Engineer: A tryptophan sits on one of this target's helices, beside a tyrosine and a phenylalanine. The protein is a CMP/dCMP-type deaminase domain-containing protein, and I have a 69-residue minibinder for it.

Target sequence: MTARKTRPSWDEYFIELAQIVKKRSNCLRTAYGALIIKNYRIISTGYNGTPHGIKNCFDGGCERCAKREKGEIKTHEYQESCICIHAEQNAIIQAAYQGSSTKGGTMYSTISPCSSCAKMIINAGIKRFVYEKLHHDEEGIKLLQMAKVEILVK

Starting binder: MSLLELLREAADVMRAAGNEVGTDLLEFIAADVEANGDDDPEFAEMARDNIAFFLREEGKDEEFVRRFQ

Structure prediction before any mutation:
Amino acid sequence: MTARKTRPSWDEYFIELAQIVKKRSNCLRTAYGALIIKNYRIISTGYNGTPHGIKNCFDGGCERCAKREKGEIKTHEYQESCICIHAEQNAIIQAAYQGSSTKGGTMYSTISPCSSCAKMIINAGIKRFVYEKLHHDEEGIKLLQMAKVEILVK
Amino acid sequence: MSLLELLREAADVMRAAGNEVGTDLLEFIAADVEANGDDDPEFAEMARDNIAFFLREEGKDEEFVRRFQ
């Protein structure tokens, strides 16, 4: 009972790898994953969660996320008080921590970026952004377009 | 050693080091090799490059890394 499986395109394959990365997320609400690729090699990975040395969201590390989970605030309220780091940000920071250049890379992410992440993606020198799911706030996509970052959906 | 055996051994190194993301990614690639083989040279090169990447991330020296190439 074995069916031969055709491998997906490289962009589809690396999105699948980003989905694997997101499984390690410690966010109460939604898991996200990202990776940066150059020449078909992983440069870095990132998933969303609290900063190093702070309790993860499952243990109450972010007050804003806890309040949102209880229904005490709405999705877009108090976003600047959230201490959780986005998958895209963590991928860029991991590359910096490892001493690896992101210039010319492709970021694969399970979600389109917010505007804050888009700024970082642009200045990290990333030239292609491939995402799976569109975020309701499209300002990040607009910033990537203005900076002429290639954008693909997979 | 076969590419499948190299991927599984590298995943074991990641697991022993507590590198959960590296473990998960190498195991995913290994499952792909098991299901679809390793005769695509572009895919095999990607797999070998990612083995080397994760071993270096865990501080393995080039002599150790060469055992997987």

How do they meet?

Analyst: Every structure and outcome here is a computed prediction, plausible but unverified by measurement. The binder's second helix lies along the target's Tyr13, Leu17, Ile20 and Arg24. Its third covers that tryptophan, Trp10, and reaches the strand carrying target residues Arg41 to Ile43.

Engineer: Is the L25P variant better, worse or the same as the starting design?

Analyst: Far worse, by prediction. The binder's Leu25, in the second helix, rests against the target's Leu17, Ile20 and Val21. With proline, the model cannot place the binder reliably. Proline probably both disrupts the helix and leaves that hydrophobic patch poorly covered.

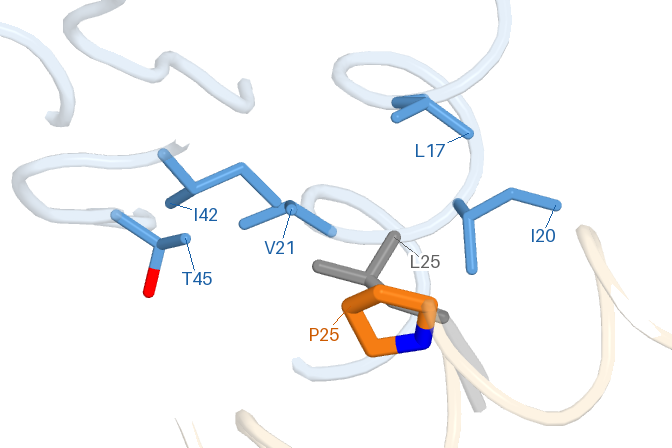
L25P overlaid on the earlier pose near target Leu17, Ile20 and Val21, with the old side chain gray, the new one orange and target residues blue. These views use one predicted model apiece and draw its polar contacts as dashes; only those that persist from model to model count as bonds in the text.

Engineer: What's F43V likely to do to binding?

Analyst: Likely diminish it greatly. Phe43, in the binder's third helix, touches the target's Arg7, Trp10 and Tyr13, while valine reaches only Trp10. The binder's Glu42 gains a hydrogen bond to Trp10, but its Asp32 loses one to Tyr13. Valine seems too small for this aromatic corner.

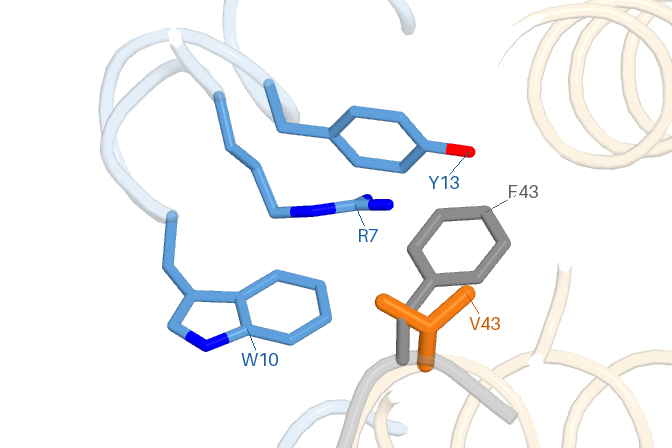
F43V with target Arg7, Trp10 and Tyr13.

Engineer: Imagine only E42I changes. How would affinity compare?

Analyst: Predicted affinity is comparable. The binder's Glu42 only grazes the target's Trp10, whereas isoleucine lies against both Trp10 and Tyr40. The binder's Met46 also reaches Tyr40, and its Asn36 forms a backbone hydrogen bond with target Arg4. These additions bring no clear benefit, so the starting design remains the current lead.

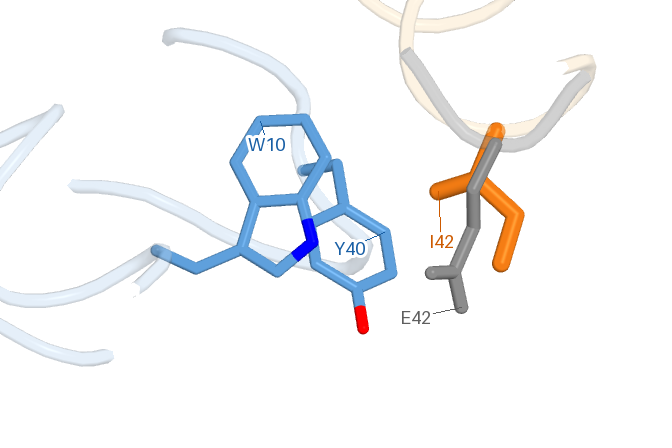
E42I with target Trp10 and Tyr40.

Engineer: Does F43W weaken or strengthen binding?

Analyst: It weakens it in the model, though less than valine does. Tryptophan keeps phenylalanine's three target partners and adds Pro8, but the hydrogen bond from binder Asp32 to target Tyr13 disappears again. The larger ring may disturb the fit around that tyrosine.

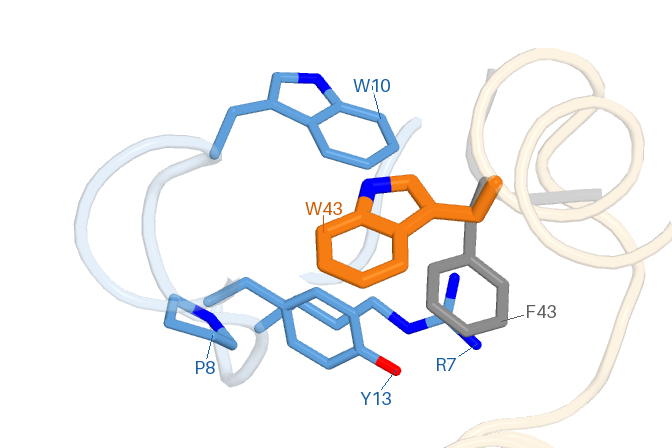
F43W with target Arg7, Pro8, Trp10 and Tyr13.

Engineer: Evaluate N36W: better binder, worse binder or equivalent?

Analyst: Computed to be equivalent. Asn36, late in the binder's second helix, brushes the target's Lys5 and Arg7. Tryptophan spreads over Arg4, Arg7, Pro8 and Tyr13 and hydrogen-bonds to the Arg4 backbone, while binder Asp32 loses its salt bridge to Arg7. Gains and losses may cancel, and the mutation is left behind.

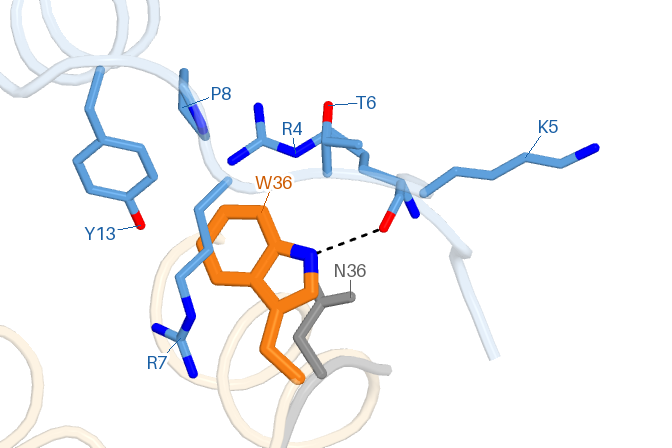
N36W with target Arg4, Arg7, Pro8 and Tyr13.

Engineer: Is F28V better, worse or the same?

Analyst: The prediction is worse. From the binder's second helix, Phe28 spans the target's Tyr13, Glu16, Leu17 and Ile20. Valine retains only Ile20, and binder Asp32 and Phe43 both lose hold of target Arg7. Despite small gains elsewhere, this stretch of helix appears to need a broad side chain over it.

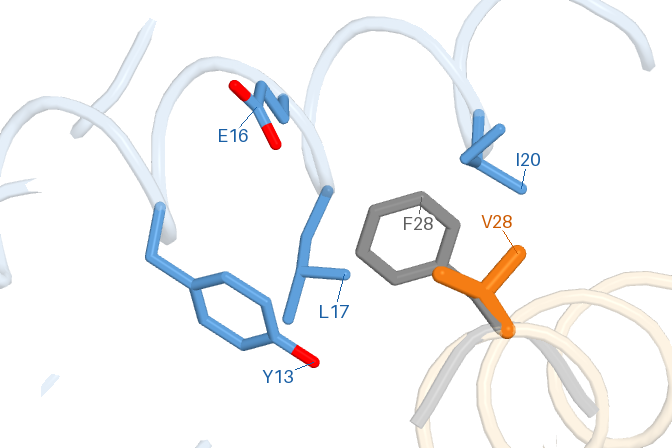
F28V with target Tyr13, Glu16, Leu17 and Ile20.

Engineer: What's N36D likely to do?

Analyst: Likely nothing much to binding. Where asparagine makes only glancing contact, aspartate forms a salt bridge with the target's Arg4. Meanwhile, target Arg7 switches from binder Asp32 to Asp40. This basic loop seems to accept several charge pairings, and the current lead stands.

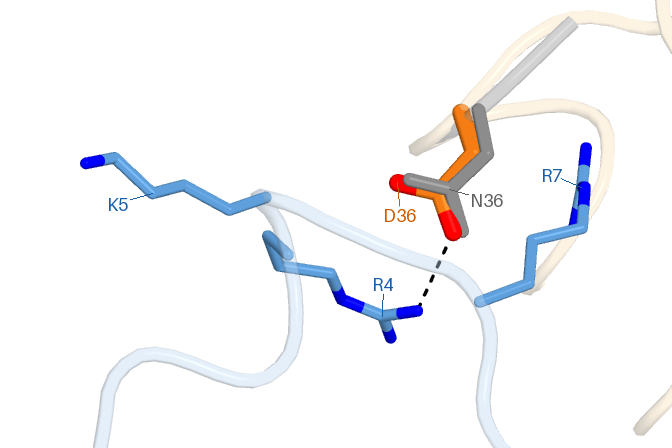
N36D with target Arg4, Lys5 and Arg7.

Engineer: Suppose the only difference is D24N. How would affinity compare?

Analyst: Much lower affinity is predicted. Asp24, in the binder's second helix, forms a salt bridge with the target's Arg24. Asparagine only skims that arginine and Ile20, and a new bridge from binder Asp32 to target Arg4 does not compensate. The two side chains are similar in shape, which points to the lost charge.

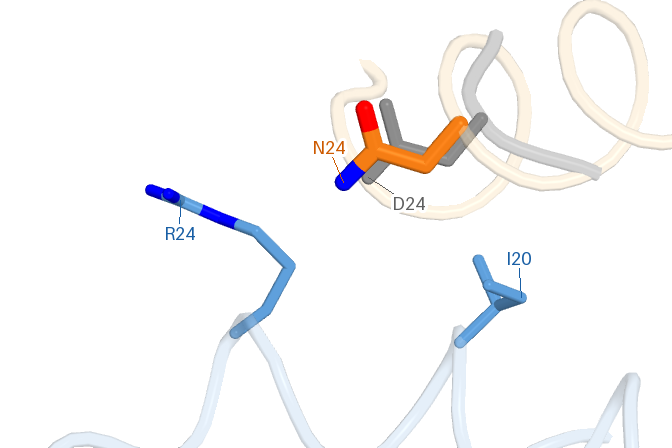
D24N with target Ile20 and Arg24.

Engineer: Does D32M weaken or strengthen binding?

Analyst: It is expected to weaken it sharply. The binder's Asp32 pairs with target Arg7 and hydrogen-bonds to Tyr13. Methionine still touches Tyr13 but makes neither polar bond. Binder Asp40 takes over Arg7, and Phe43 loses contact with it. Since other variants lose the Asp32 bridge harmlessly, the tyrosine hydrogen bond may be the costlier loss.

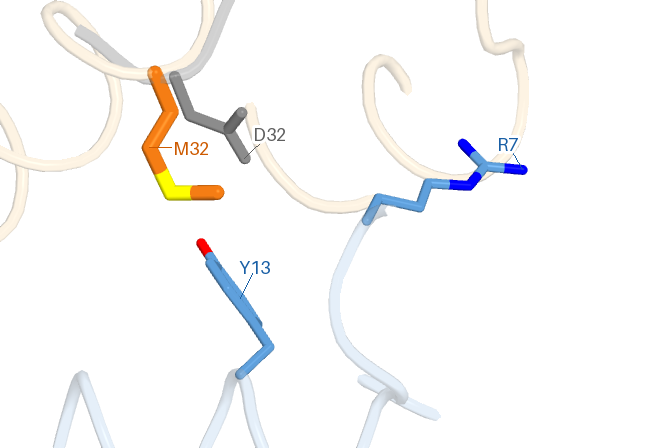
D32M with target Arg7 and Tyr13.

Engineer: How does E57Q rate: better, worse or equivalent?

Analyst: A better binder, by prediction, and it becomes the current lead. Glu57, in the binder's third helix, hydrogen-bonds to the target's Gln98, while glutamine only lightly touches Gln94 and Gln98. The contacts don't explain the gain. Possibly a neutral side chain costs less to shield from water beside these uncharged residues.

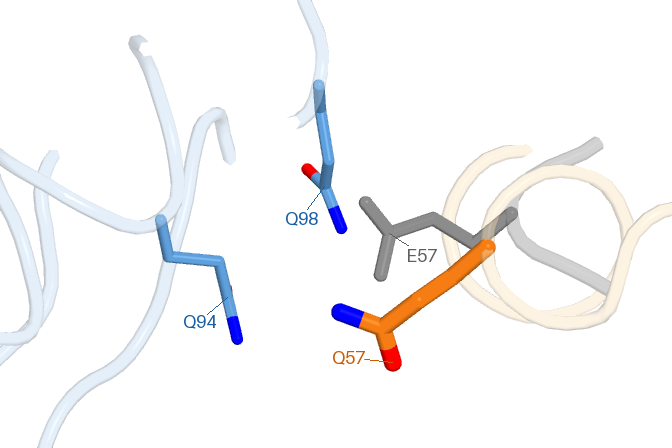
E57Q with target Gln94 and Gln98.

Engineer: Is E20D better, worse or the same as the current lead?

Analyst: About the same in the model, so it isn't kept. Glu20, in the binder's second helix, lies against the target's Arg24 and forms a salt bridge with it. Aspartate does both too, suggesting that either length of acid serves.

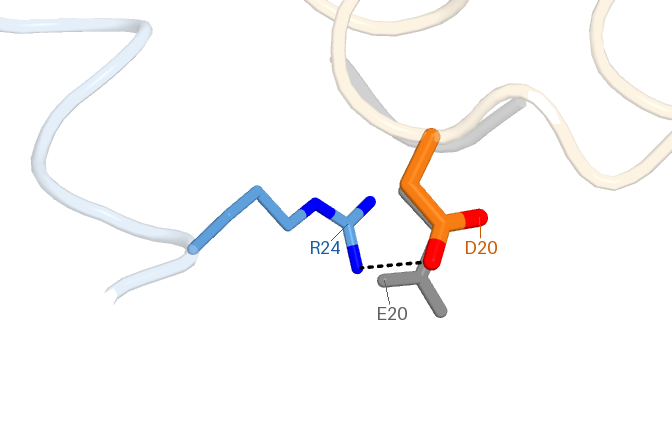
E20D with target Arg24.

Engineer: What is V21A likely to do to binding?

Analyst: Likely reduce it a great deal. The binder's Val21 nestles against the target's Arg24, Thr45 and Tyr47, while alanine holds no lasting contact. Farther away, binder Asp32 and Gly37 lose contacts, and Asp40 and Asn50 gain some. Removing two methyl groups probably leaves a gap that lets the binder shift.

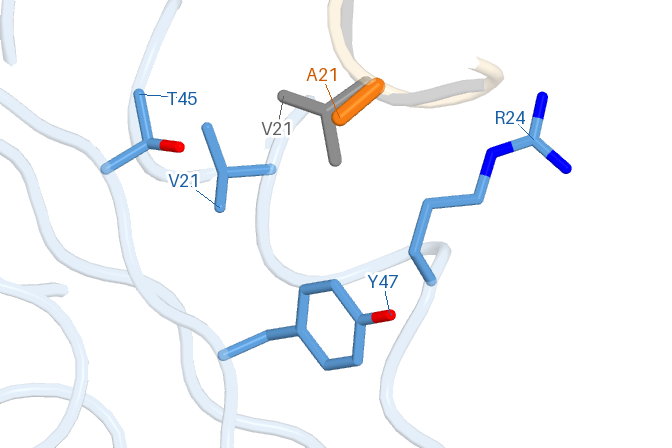
V21A with target Arg24, Thr45 and Tyr47.

Engineer: Picture the current lead with just D49E. How would affinity compare?

Analyst: Predicted affinity is roughly unchanged. In the current lead, Asp49 on the third helix lies against the target's Arg41 and forms a salt bridge. Glutamate preserves both interactions, so the extra length appears to add nothing, and aspartate stays.

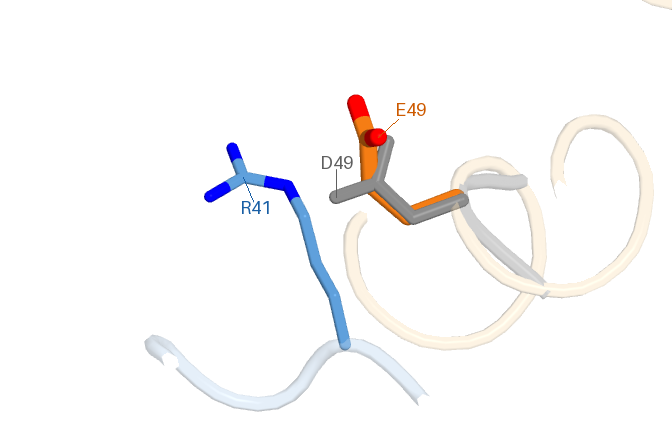
D49E with target Arg41.

Engineer: Does F53Y weaken or strengthen binding?

Analyst: Neither; predicted binding is steady. The binder's Phe53 covers the target's Ile42 and Ile43. Tyrosine keeps that cover and adds hydrogen bonds to the Ile43 backbone and Gln98. These may merely replace bonds to water, and the current lead keeps phenylalanine.

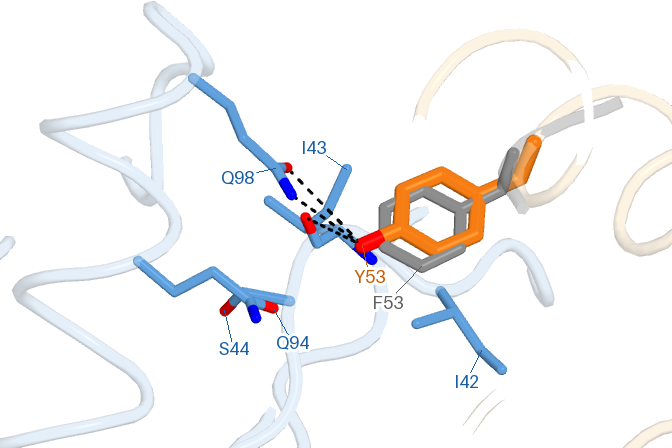
F53Y with target Ile42, Ile43 and Gln98.

Engineer: Evaluate F43T: better, worse or equivalent?

Analyst: A far worse binder, as modelled. Threonine scarcely reaches the target's Arg7 and Trp10 and misses Tyr13, all of which phenylalanine contacts. Binder Asp32 loses both polar bonds and Gly37 its backbone bond to Arg7, though Asn50 gains one to target Ile42. Every substitution tried here breaks the Asp32 bond to Tyr13, so phenylalanine may be just the size to support it.

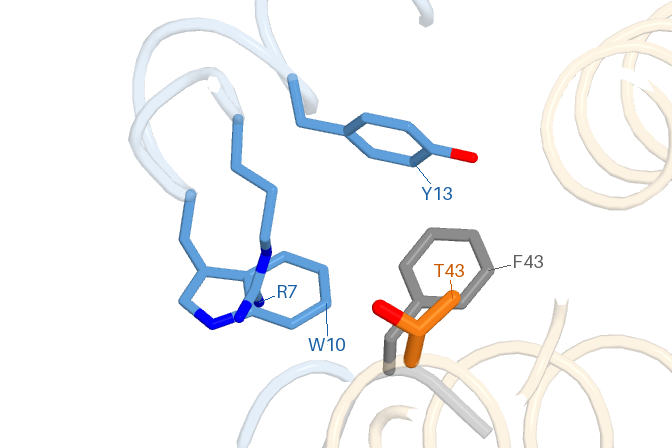
F43T with target Arg7, Trp10 and Tyr13.

Engineer: Is L25K better, worse or the same?

Analyst: Predicted to be far worse. Leucine's fit against target Leu17, Ile20 and Val21 gives way to no dependable binding arrangement at all. Lysine suits helices but would bring a charge into a greasy patch. Together with proline, it suggests that this position needs hydrophobic packing as well as an intact helix.

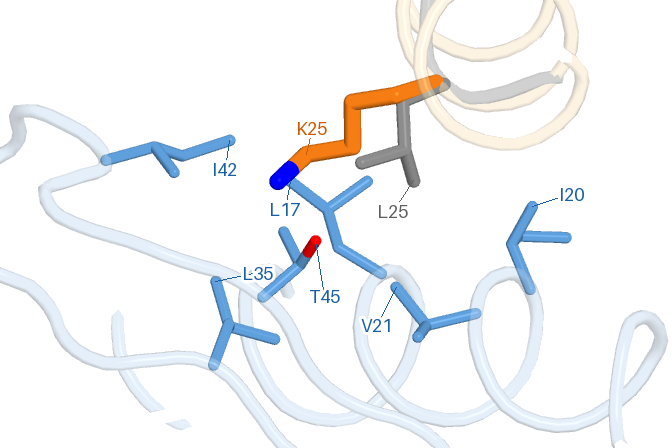
L25K overlaid on the earlier pose near target Leu17, Ile20 and Val21.

Engineer: What's D39N likely to do to binding?

Analyst: Likely enhance it, making this variant the current lead. Position 39 is in the binder loop between the second and third helices, and neither side chain keeps a stable target contact. Nearby, binder Asp32 trades target Arg7 for Arg4, Ala35 meets target Met1, and Asn36 bonds to the Arg4 backbone, while Gly37 releases Arg7. The benefit may be indirect, through a rearrangement around the target's N-terminal loop.

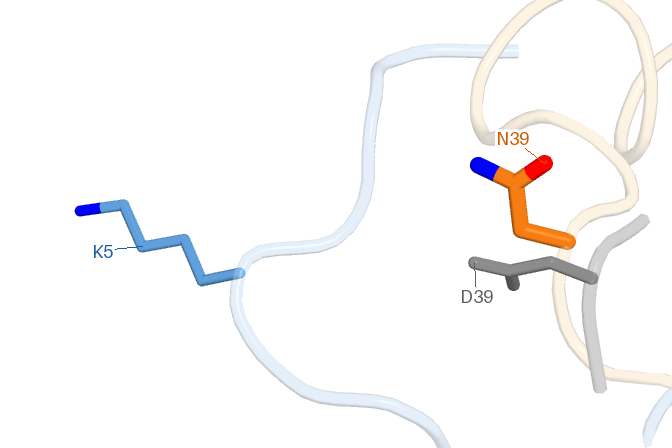
D39N with target Lys5.

Engineer: Which design is best overall, and what does this target want?

Analyst: The best carries E57Q and D39N. It is predicted to bind far better than the start, with a confidently modelled interface.

Final binder: MSLLELLREAADVMRAAGNEVGTDLLEFIAADVEANGDNDPEFAEMARDNIAFFLRQEGKDEEFVRRFQ

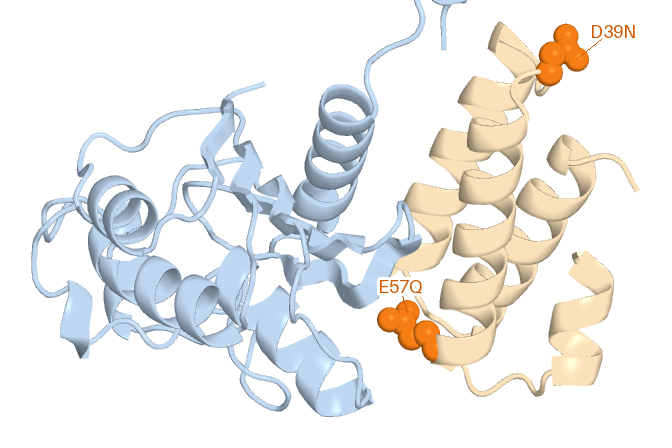
The whole final complex, with the target pale blue, the binder pale orange and the side chains that differ from the start as orange spheres.

Analyst: The predictions favor a close hydrophobic fit: binder Val21 against target Arg24, Thr45 and Tyr47, Leu25 on Leu17, Ile20 and Val21, Phe28 along the same helix, and Phe43 beside Trp10 and Tyr13. They also favor binder Asp24 for target Arg24, and Asp32 for Tyr13 and a nearby arginine.

Either acid works at binder positions 20 and 49, and either phenylalanine or tyrosine at 53. Neutral amides are favored over acids at 39 and 57, while extra contacts from 36 or 42 earn nothing clear. The changes to avoid, on these predictions, are shrinking positions 21, 28 or 43, enlarging 43, putting proline or lysine at 25, and removing the acid at 24 or 32.